The binder covers a patch of a putative quinol monooxygenase from Mangrovibacterium where a helical stretch, mixing nonpolar and basic side chains, runs into an acidic loop. A second loop from near the N-terminus lies along one edge.

Target sequence: MINVIATFAVLKEQTDCFLELAEELVNETVKEAGCIEYELIRDQDSRSVFIMVEKWESKEHLDSHSNSDHFRRIIPQISKLVEQEITVRVCNKVF

Starting antibody Fv: VH: DVQLQESGPSLVKPSQTLSLTCSVTGDSKNSDQVSWIRKFPGNRLEYMGYVILGDITNYNPSLKSRISITRDTSKNQYYLDLNSVTTEDTATYYCANFNPKYWGQGTLVTVSA VL: DIVLTQSPATLSVTPGNSVSLSCRASQSIGNMVHWYQQKSHESPRLLIKYASIRESGIPSRFSGSGSGTDFTLSINSVETEDFGMYFCQQDSVDFDTFGGGTKLEIK

A model of the two together, with the target as the first chain:
Amino acid sequence: MINVIATFAVLKEQTDCFLELAEELVNETVKEAGCIEYELIRDQDSRSVFIMVEKWESKEHLDSHSNSDHFRRIIPQISKLVEQEITVRVCNKVF
Amino acid sequence: DVQLQESGPSLVKPSQTLSLTCSVTGDSKNSDQVSWIRKFPGNRLEYMGYVILGDITNYNPSLKSRISITRDTSKNQYYLDLNSVTTEDTATYYCANFNPKYWGQGTLVTVSA
Amino acid sequence: DIVLTQSPATLSVTPGNSVSLSCRASQSIGNMVHWYQQKSHESPRLLIKYASIRESGIPSRFSGSGSGTDFTLSINSVETEDFGMYFCQQDSVDFDTFGGGTKLEIK
Repeated sequence: MINVIATFAVLKEQTDCFLELAEELVNETVKEAGCIEYELIRDQDSRSVFIMVEKWESKEHLDSHSNSDHFRRIIPQISKLVEQEITVRVCNKVF
Repeated sequence: DVQLQESGPSLVKPSQTLSLTCSVTGDSKNSDQVSWIRKFPGNRLEYMGYVILGDITNYNPSLKSRISITRDTSKNQYYLDLNSVTTEDTATYYCANFNPKYWGQGTLVTVSA
Repeated sequence: DIVLTQSPATLSVTPGNSVSLSCRASQSIGNMVHWYQQKSHESPRLLIKYASIRESGIPSRFSGSGSGTDFTLSINSVETEDFGMYFCQQDSVDFDTFGGGTKLEIK
């Protein structure tokens, strides 16, 4: 089981455009084999900061996701809407 | 801040592969995205392709059969390969980061017999 | 492909006067237009992002406007250091493209 945290510091003026793209990404990603969890959450205090919380059955499933048509089409568009590069942390469960 | 610098040959023969290196220094958090842009004689700019998250590539459809962008994470370097070049590929080549905001100095590559 | 048409190709201006540079997209791209300046022997410099947001460190005499298909870069009271090439770029859908550029030169 692989846990992933991706953080998007979205430009304040681009939040609606980001949310449209992120919703499409979530809708397609939850159909993928090995996708256990794929949820976008929003920082309560920094309202333009969003986090994708992900769980994948295996590294191979995560790798397939990174090579999927929807990921490779949508992520470049999202990358144009952030004020900092997207950060991704691939983690192992500790407990 | 991120600093980018292009390196590679200034002269390439037709039908060969043009290979350039982009060396990225500075804040490592800003090094996961690299773009390659070229400027032709006559001041026309062309977006060639880019990498995000270190390995997600997107290429200009007009170059898709000839272009490859790769990364060496240990050296924080990105590589541009353009296959089967012709004299029409003579240009100043830039690597850049973000939208792009940070640009290298550019390197002139001449394709000539 | 989205074609960006910049006009005029060359714009001659006396320093102190104001100018407007046009960028027209072949289809609606929302506000996904960015403006760059390139002086001789220099790398491009980002001026305006998302049609109207001035990049940090860019003088306030530069401003951008427009949405959809028609975009404008305005330079109030042109200074001698402003002469050079100006490019618009889009990154909405399809692959990123640049306009053909406008050369701003001294009259």

Every structure and every effect on binding described here was computed, not measured. Binder residues carry H: or L: for the heavy or light chain, each numbered sequentially, and target residues have no prefix.

In the starting model, CDR-H2 lay against F71, R72, I75 and P76 and reached across to I86 and V88. CDR-H1 and CDR-H3 converged on E85, while the light chain surrounded K80. This design served as the first running best.

## Trial 1: CDR-H2 and CDR-L2

H:Y50I + H:I56Q + L:I53Y underperformed badly in silico. H:Y50 had rested on P76, H:I56 on F71 and R72, and L:I53 on E13. The variant could not be placed reliably, so its contacts are unknown, but a polar glutamine may be a poor partner for the F71 ring.

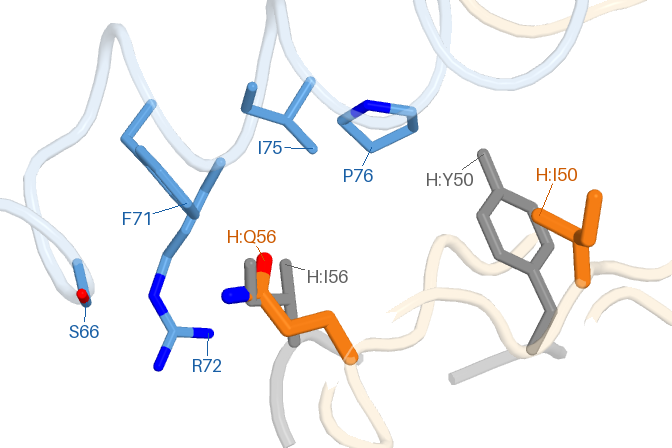
H:I56Q and H:Y50I near F71, R72 and P76, with old side chains gray, new ones orange and target residues blue. Dashes in these pictures mark polar contacts in a single prediction; the discussion ignores those that don't recur across predictions.

## Trial 2: H:K29 and H:Q33

H:K29S + H:Q33F was predicted to bind more weakly than the start. H:K29 had only grazed E85, whereas H:Q33 packed against it and made a backbone hydrogen bond to it. Without a dependable pose, the loss cannot be traced to either change.

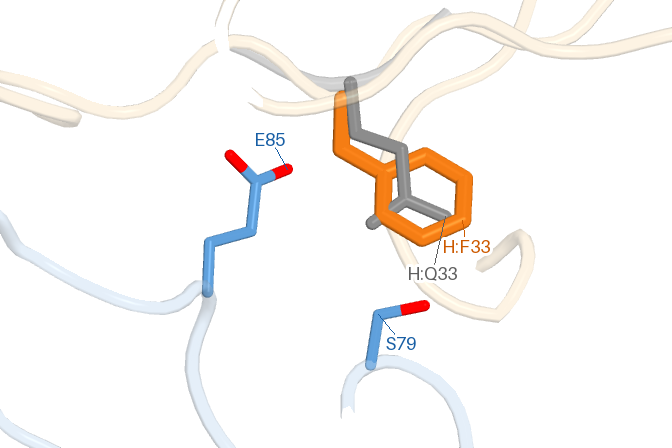
H:Q33F beside S79 and E85.

## Trial 3: Two tyrosines in CDR-H1

H:N30Y + H:D32Y underperformed the start in silico. H:N30 had been marginal, while H:D32 made a backbone hydrogen bond to E85 and held a like charge close to it. Removing that charge evidently did not suffice in this pairing, and no trustworthy pose emerged to show why.

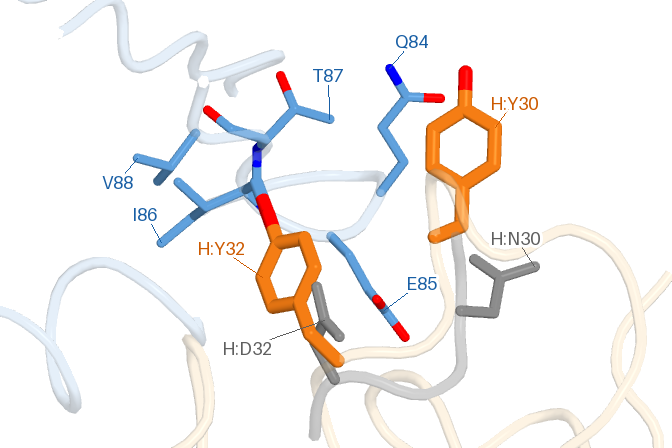
H:D32Y and H:N30Y along the target from Q84 to V88.

## Trial 4: Valine and threonine

With H:I56V + L:N31T, predicted binding weakened. Valine removed a carbon from the side chain lying on F71 and R72, and threonine replaced the amide hydrogen-bonded to Q14. The new placement was uncertain, leaving both changes under suspicion.

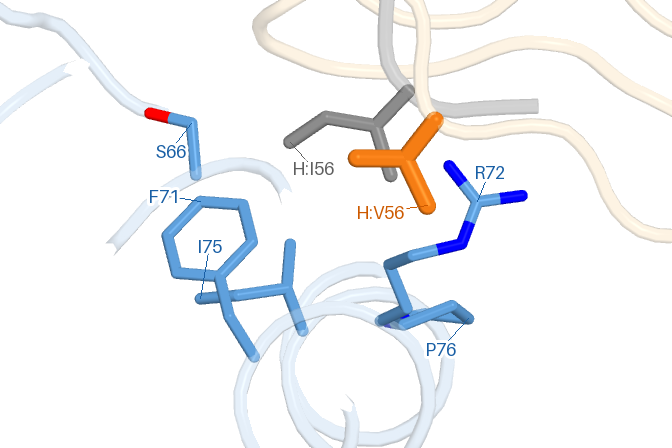
H:I56V among F71, R72, I75 and P76.

## Trial 5: H:I56 and H:F98

H:I56E + H:F98Y was predicted to bind far more weakly, and the start remained the running best. Both changes added polarity at packing positions, one against F71 and R72, the other against Q84 and E85. Burying a carboxylate or hydroxyl may have been costly, though no reliable pose confirmed it.

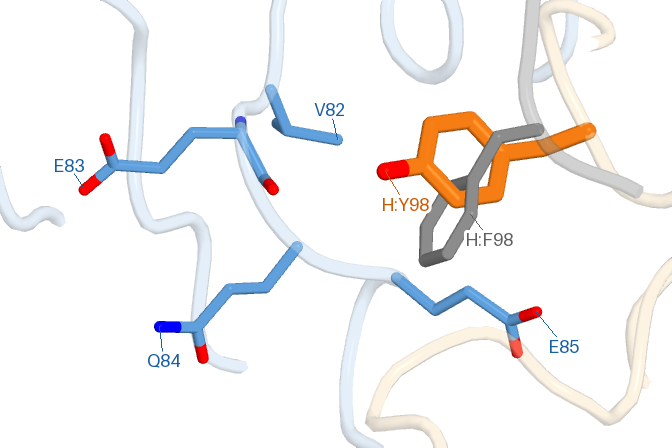
H:F98Y beside V82 to E85, with the variant laid onto the earlier pose.

## Trial 6: H:N30 and L:D91

H:N30K + L:D91N outperformed the start in silico and became the running best. The local contacts explain little: H:K30 found no steady partner, and L:N91 only brushed K80, against which the aspartate had packed. Elsewhere, H:D55 gained a salt bridge to R72. Both changes made the binder more positive, which may suit the acidic loop.

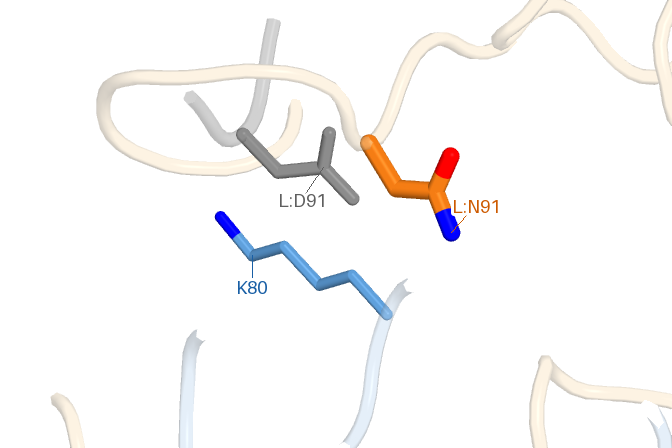
L:D91N next to K80.

## Trial 7: Glycine and tryptophan

H:L53G + H:F98W heavily underperformed the new running best in silico. H:L53 had touched F71 and I86, and H:F98 had lain along V82 to E85. The variant had no credible pose. Glycine would give up the leucine's nonpolar packing, and tryptophan may fit the loop poorly.

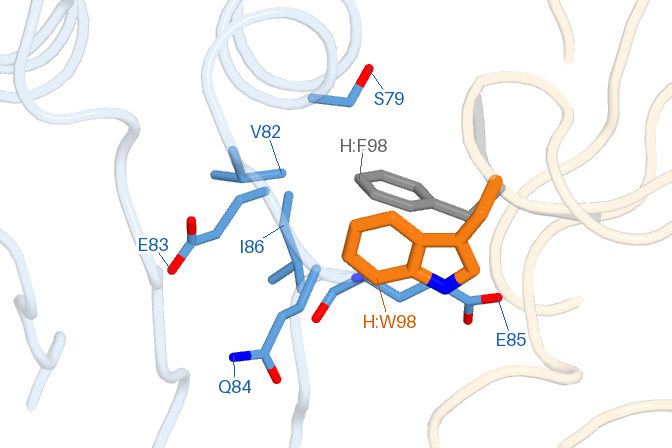
H:F98W near S79 and V82 to I86, superposed on the earlier pose.

## Trial 8: Tyrosine, lysine and arginine

Predicted binding was much weaker for H:D32Y + H:L53K + L:S92R. Beforehand, H:D32 had its backbone bond to E85, and L:S92 scarcely reached K80. A charged lysine replacing the leucine on F71 and I86 is a plausible cause, although the new contacts could not be established.

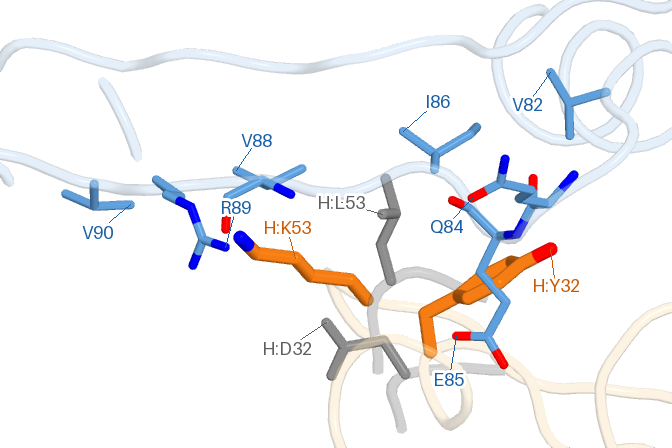
H:D32Y and H:L53K near E85, I86 and V88, laid onto the earlier pose.

## Trial 9: CDR-H2 and CDR-L1

H:L53F + H:D55E + L:N31Y underperformed in silico. The phenylalanine kept F71 and I86 and added I75 and V88. However, H:E55 retained only the backbone bond to R72, losing the salt bridge, and L:Y31 gave up the hydrogen bond to Q14 without finding a stable replacement. Any benefit from the broader packing was apparently outweighed.

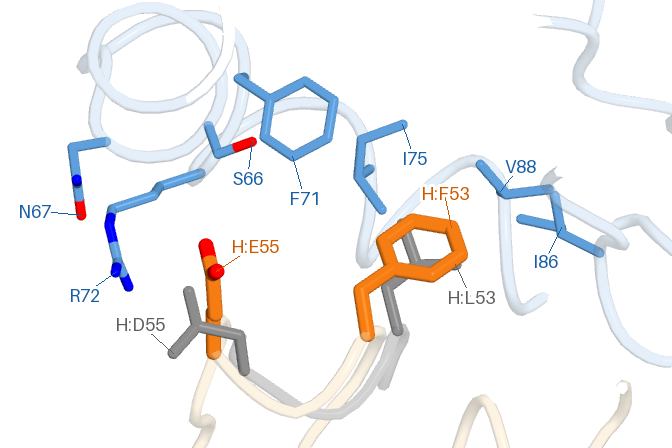
H:L53F and H:D55E with F71, R72, I75, I86 and V88.

## Trial 10: Neighbours in CDR-H3

H:N97R + H:F98M was predicted to bind far more weakly than the running best. H:N97 had only skimmed E85, so arginine might have offered a charge partner, but no convincing pose resulted. Flexible methionine may be a poor substitute for the flat ring lying along V82 to E85.

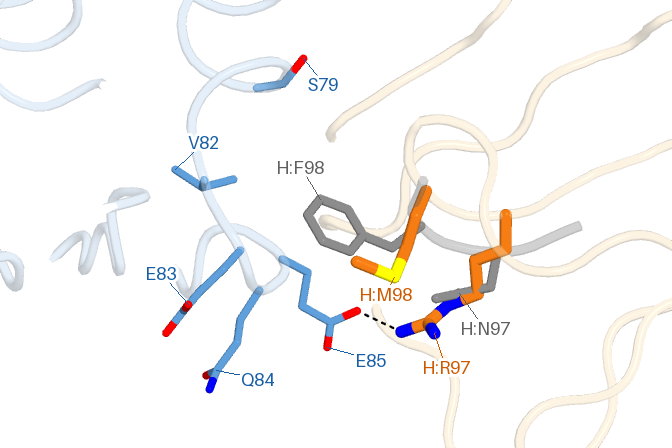
H:F98M and H:N97R facing S79 and V82 to E85.

## Trial 11: Asparagine, lysine and alanine

H:D32N + H:I56K + L:S92A underperformed by a wide margin in silico. H:I56 had packed against F71, R72, I75 and P76, whereas H:D32 bonded to E85 through backbone and L:S92 hardly met K80. The pose was unresolved, but lysine would bring charge onto a largely nonpolar patch beside the positive R72.

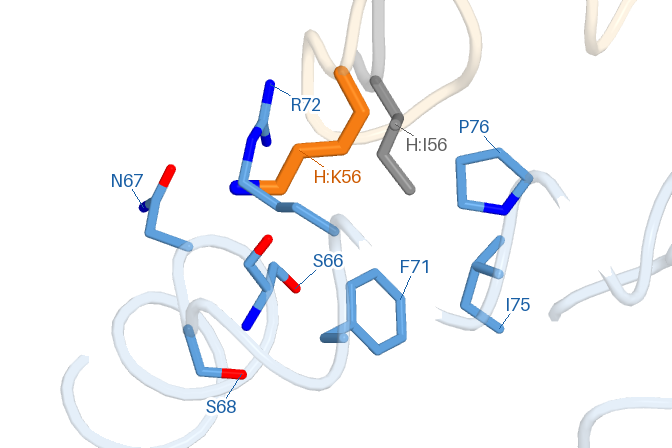
H:I56K near F71, R72, I75 and P76, overlaid on the earlier pose.

## Trial 12: H:I52 and H:N99

For H:I52S + H:N99H, the prediction was much weaker binding. H:I52 had covered I75, P76 and S79, while H:N99 made only glancing contact with V82. Small, polar serine probably could not supply that cover, though the variant's placement was too uncertain to tell.

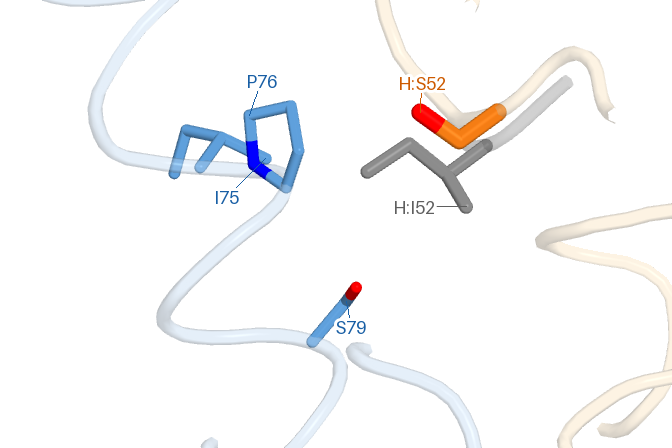
H:I52S over I75, P76 and S79, laid onto the earlier pose.

## Trial 13: A tyrosine and two valines

H:D32Y + H:D55V + H:I56V was predicted to bind more tightly, and all three changes were carried forward. H:Y32 only grazed E85, where the aspartate had made a backbone bond. H:V55 kept the backbone bond to R72 without the salt bridge, and H:V56 held F71, R72 and P76 but released I75. L:N91 gained a backbone bond to K80, while L:N31 lost its bond to Q14.

These contacts do not readily explain the gain, though shedding two negative charges may have helped. H:D32Y and H:I56V had both appeared in losing combinations, so the accompanying changes or the background mattered.

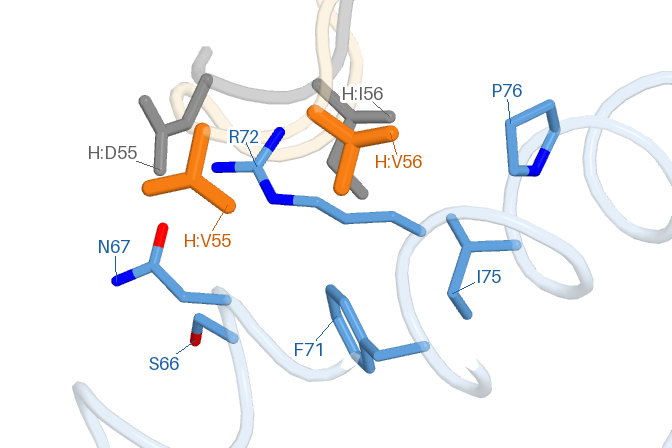
H:I56V and H:D55V beside F71, R72, I75 and P76.

## Trial 14: H:L53 and H:V56

H:L53I + H:V56E greatly underperformed the running best in silico. The leucine had contacted I86 and V88, and the valine F71, R72 and P76. No firm pose was obtained. The result again suggests that a polar side chain is unwelcome at H:56, although isoleucine's different branching may also have contributed.

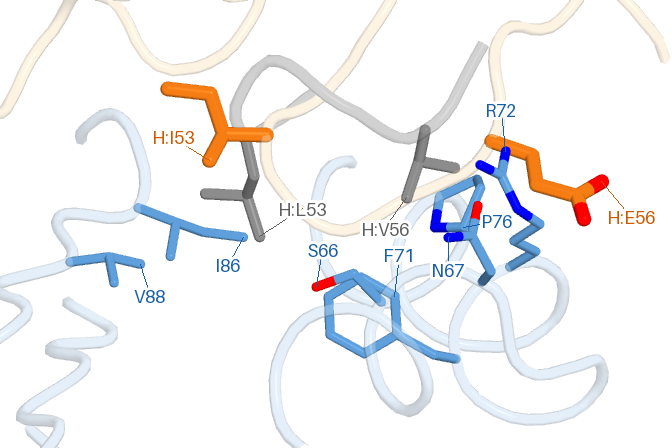
H:L53I and H:V56E near F71, R72, I86 and V88, superposed on the earlier pose.

## Trial 15: H:Q33 and L:I53

H:Q33Y + L:I53R outperformed in silico and became the running best. Tyrosine preserved the glutamine's packing and backbone bond with E85. L:R53 formed a salt bridge to E83, whereas the isoleucine had merely brushed E13. That charge pair is a likely contributor, though it was not tested alone. The gain came despite lost hydrogen bonds from H:N97 to E85 and from L:Y50 to the K80 backbone.

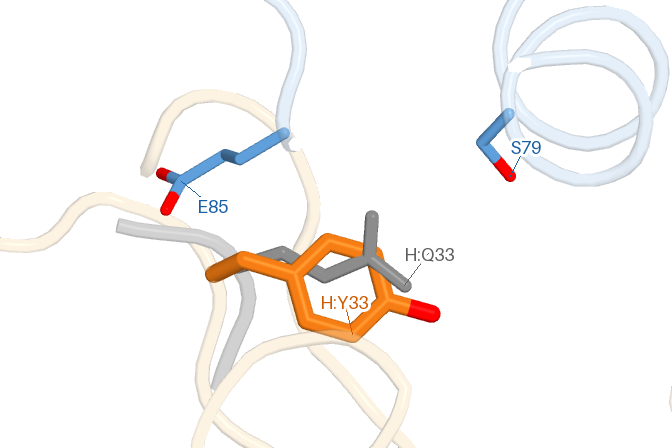
H:Q33Y beside S79 and E85.

## Trial 16: H:Y32 and H:N58

H:Y32R + H:N58V was predicted to bind far more tightly, and both changes were kept. In this comparison H:Y32 was modelled with a backbone bond to E85, which arginine retained. No salt bridge appeared there, but a positive charge near E85 may help at longer range. H:V58 settled against P76, which the asparagine had hardly reached, extending the nonpolar cover of the helix. Either change, or both, could account for the gain.

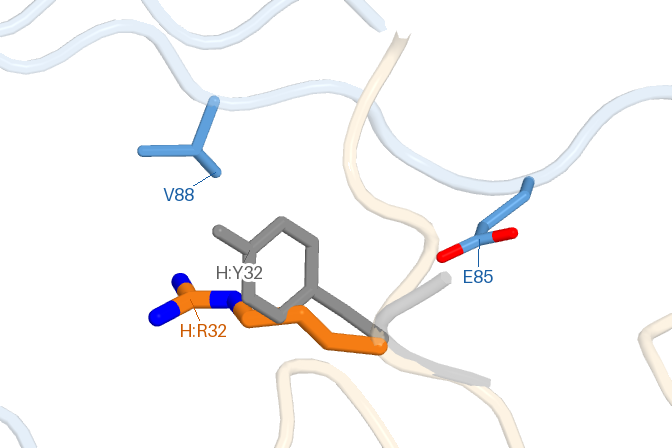
H:Y32R with E85 and V88.

## Trial 17: Two serines

H:S31Q + L:S92L underperformed sharply in silico. In the running best, H:S31 hydrogen-bonded to E85 and L:S92 made a backbone bond to K80. Both bonds disappeared, leaving only faint contacts. The larger side chains may have prevented the close approach those bonds require.

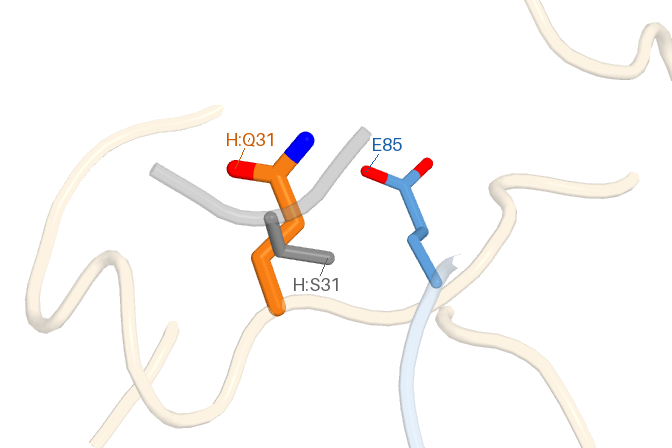
H:S31Q near E85, with the old binder laid onto the new pose.

## Trial 18: Two aspartates in CDR-L3

L:D94Y + L:D96Y was predicted to bind more weakly and was not kept. L:94 stayed at the fringe of K80 with either side chain. At L:96, packing replaced the salt bridge to K80, and L:V93 gained a backbone bond to that lysine. Together these apparently did not make up for the lost charge pair.

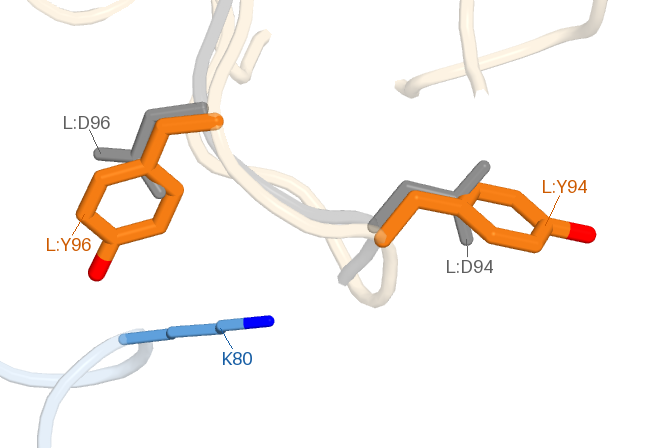
L:D96Y and L:D94Y around K80.

## What this target wants

The overall best design came from trial 16 and was predicted to bind far more tightly than the start. It carried H:N30K + H:D32R + H:Q33Y + H:D55V + H:I56V + H:N58V + L:I53R + L:D91N.

Final sequence: VH: DVQLQESGPSLVKPSQTLSLTCSVTGDSKKSRYVSWIRKFPGNRLEYMGYVILGVVTVYNPSLKSRISITRDTSKNQYYLDLNSVTTEDTATYYCANFNPKYWGQGTLVTVSA VL: DIVLTQSPATLSVTPGNSVSLSCRASQSIGNMVHWYQQKSHESPRLLIKYASRRESGIPSRFSGSGSGTDFTLSINSVETEDFGMYFCQQNSVDFDTFGGGTKLEIK

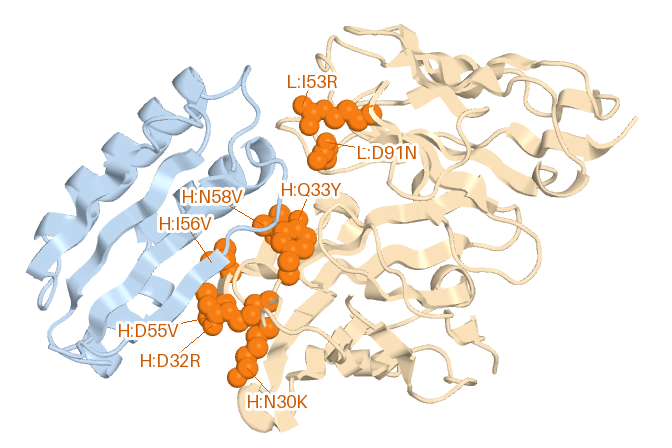
The final complex, with the target pale blue, the binder pale orange and side chains that differ from the start as orange spheres.

Over the helical patch and I86, the predictions favored aliphatic side chains: H:I52, H:L53, H:V56 and H:V58. Every combination that put a polar or charged residue at H:52, H:53 or H:56 fared much worse.

Along the acidic loop, they favored aromatic packing from H:F98, H:Y33 and L:Y50, a small hydrogen-bonding residue at H:31, and positive charge, with L:R53 paired to E83 and H:R32 near E85. At K80 the preference was for an acidic partner, L:D96, with serine retained at L:92.

The predictions therefore argue against removing negative charge indiscriminately, enlarging those two serines, or replacing H:L53 or H:F98, where even similar side chains appeared only in losing trials. Because every trial combined changes, each preference at a single position remains an inference.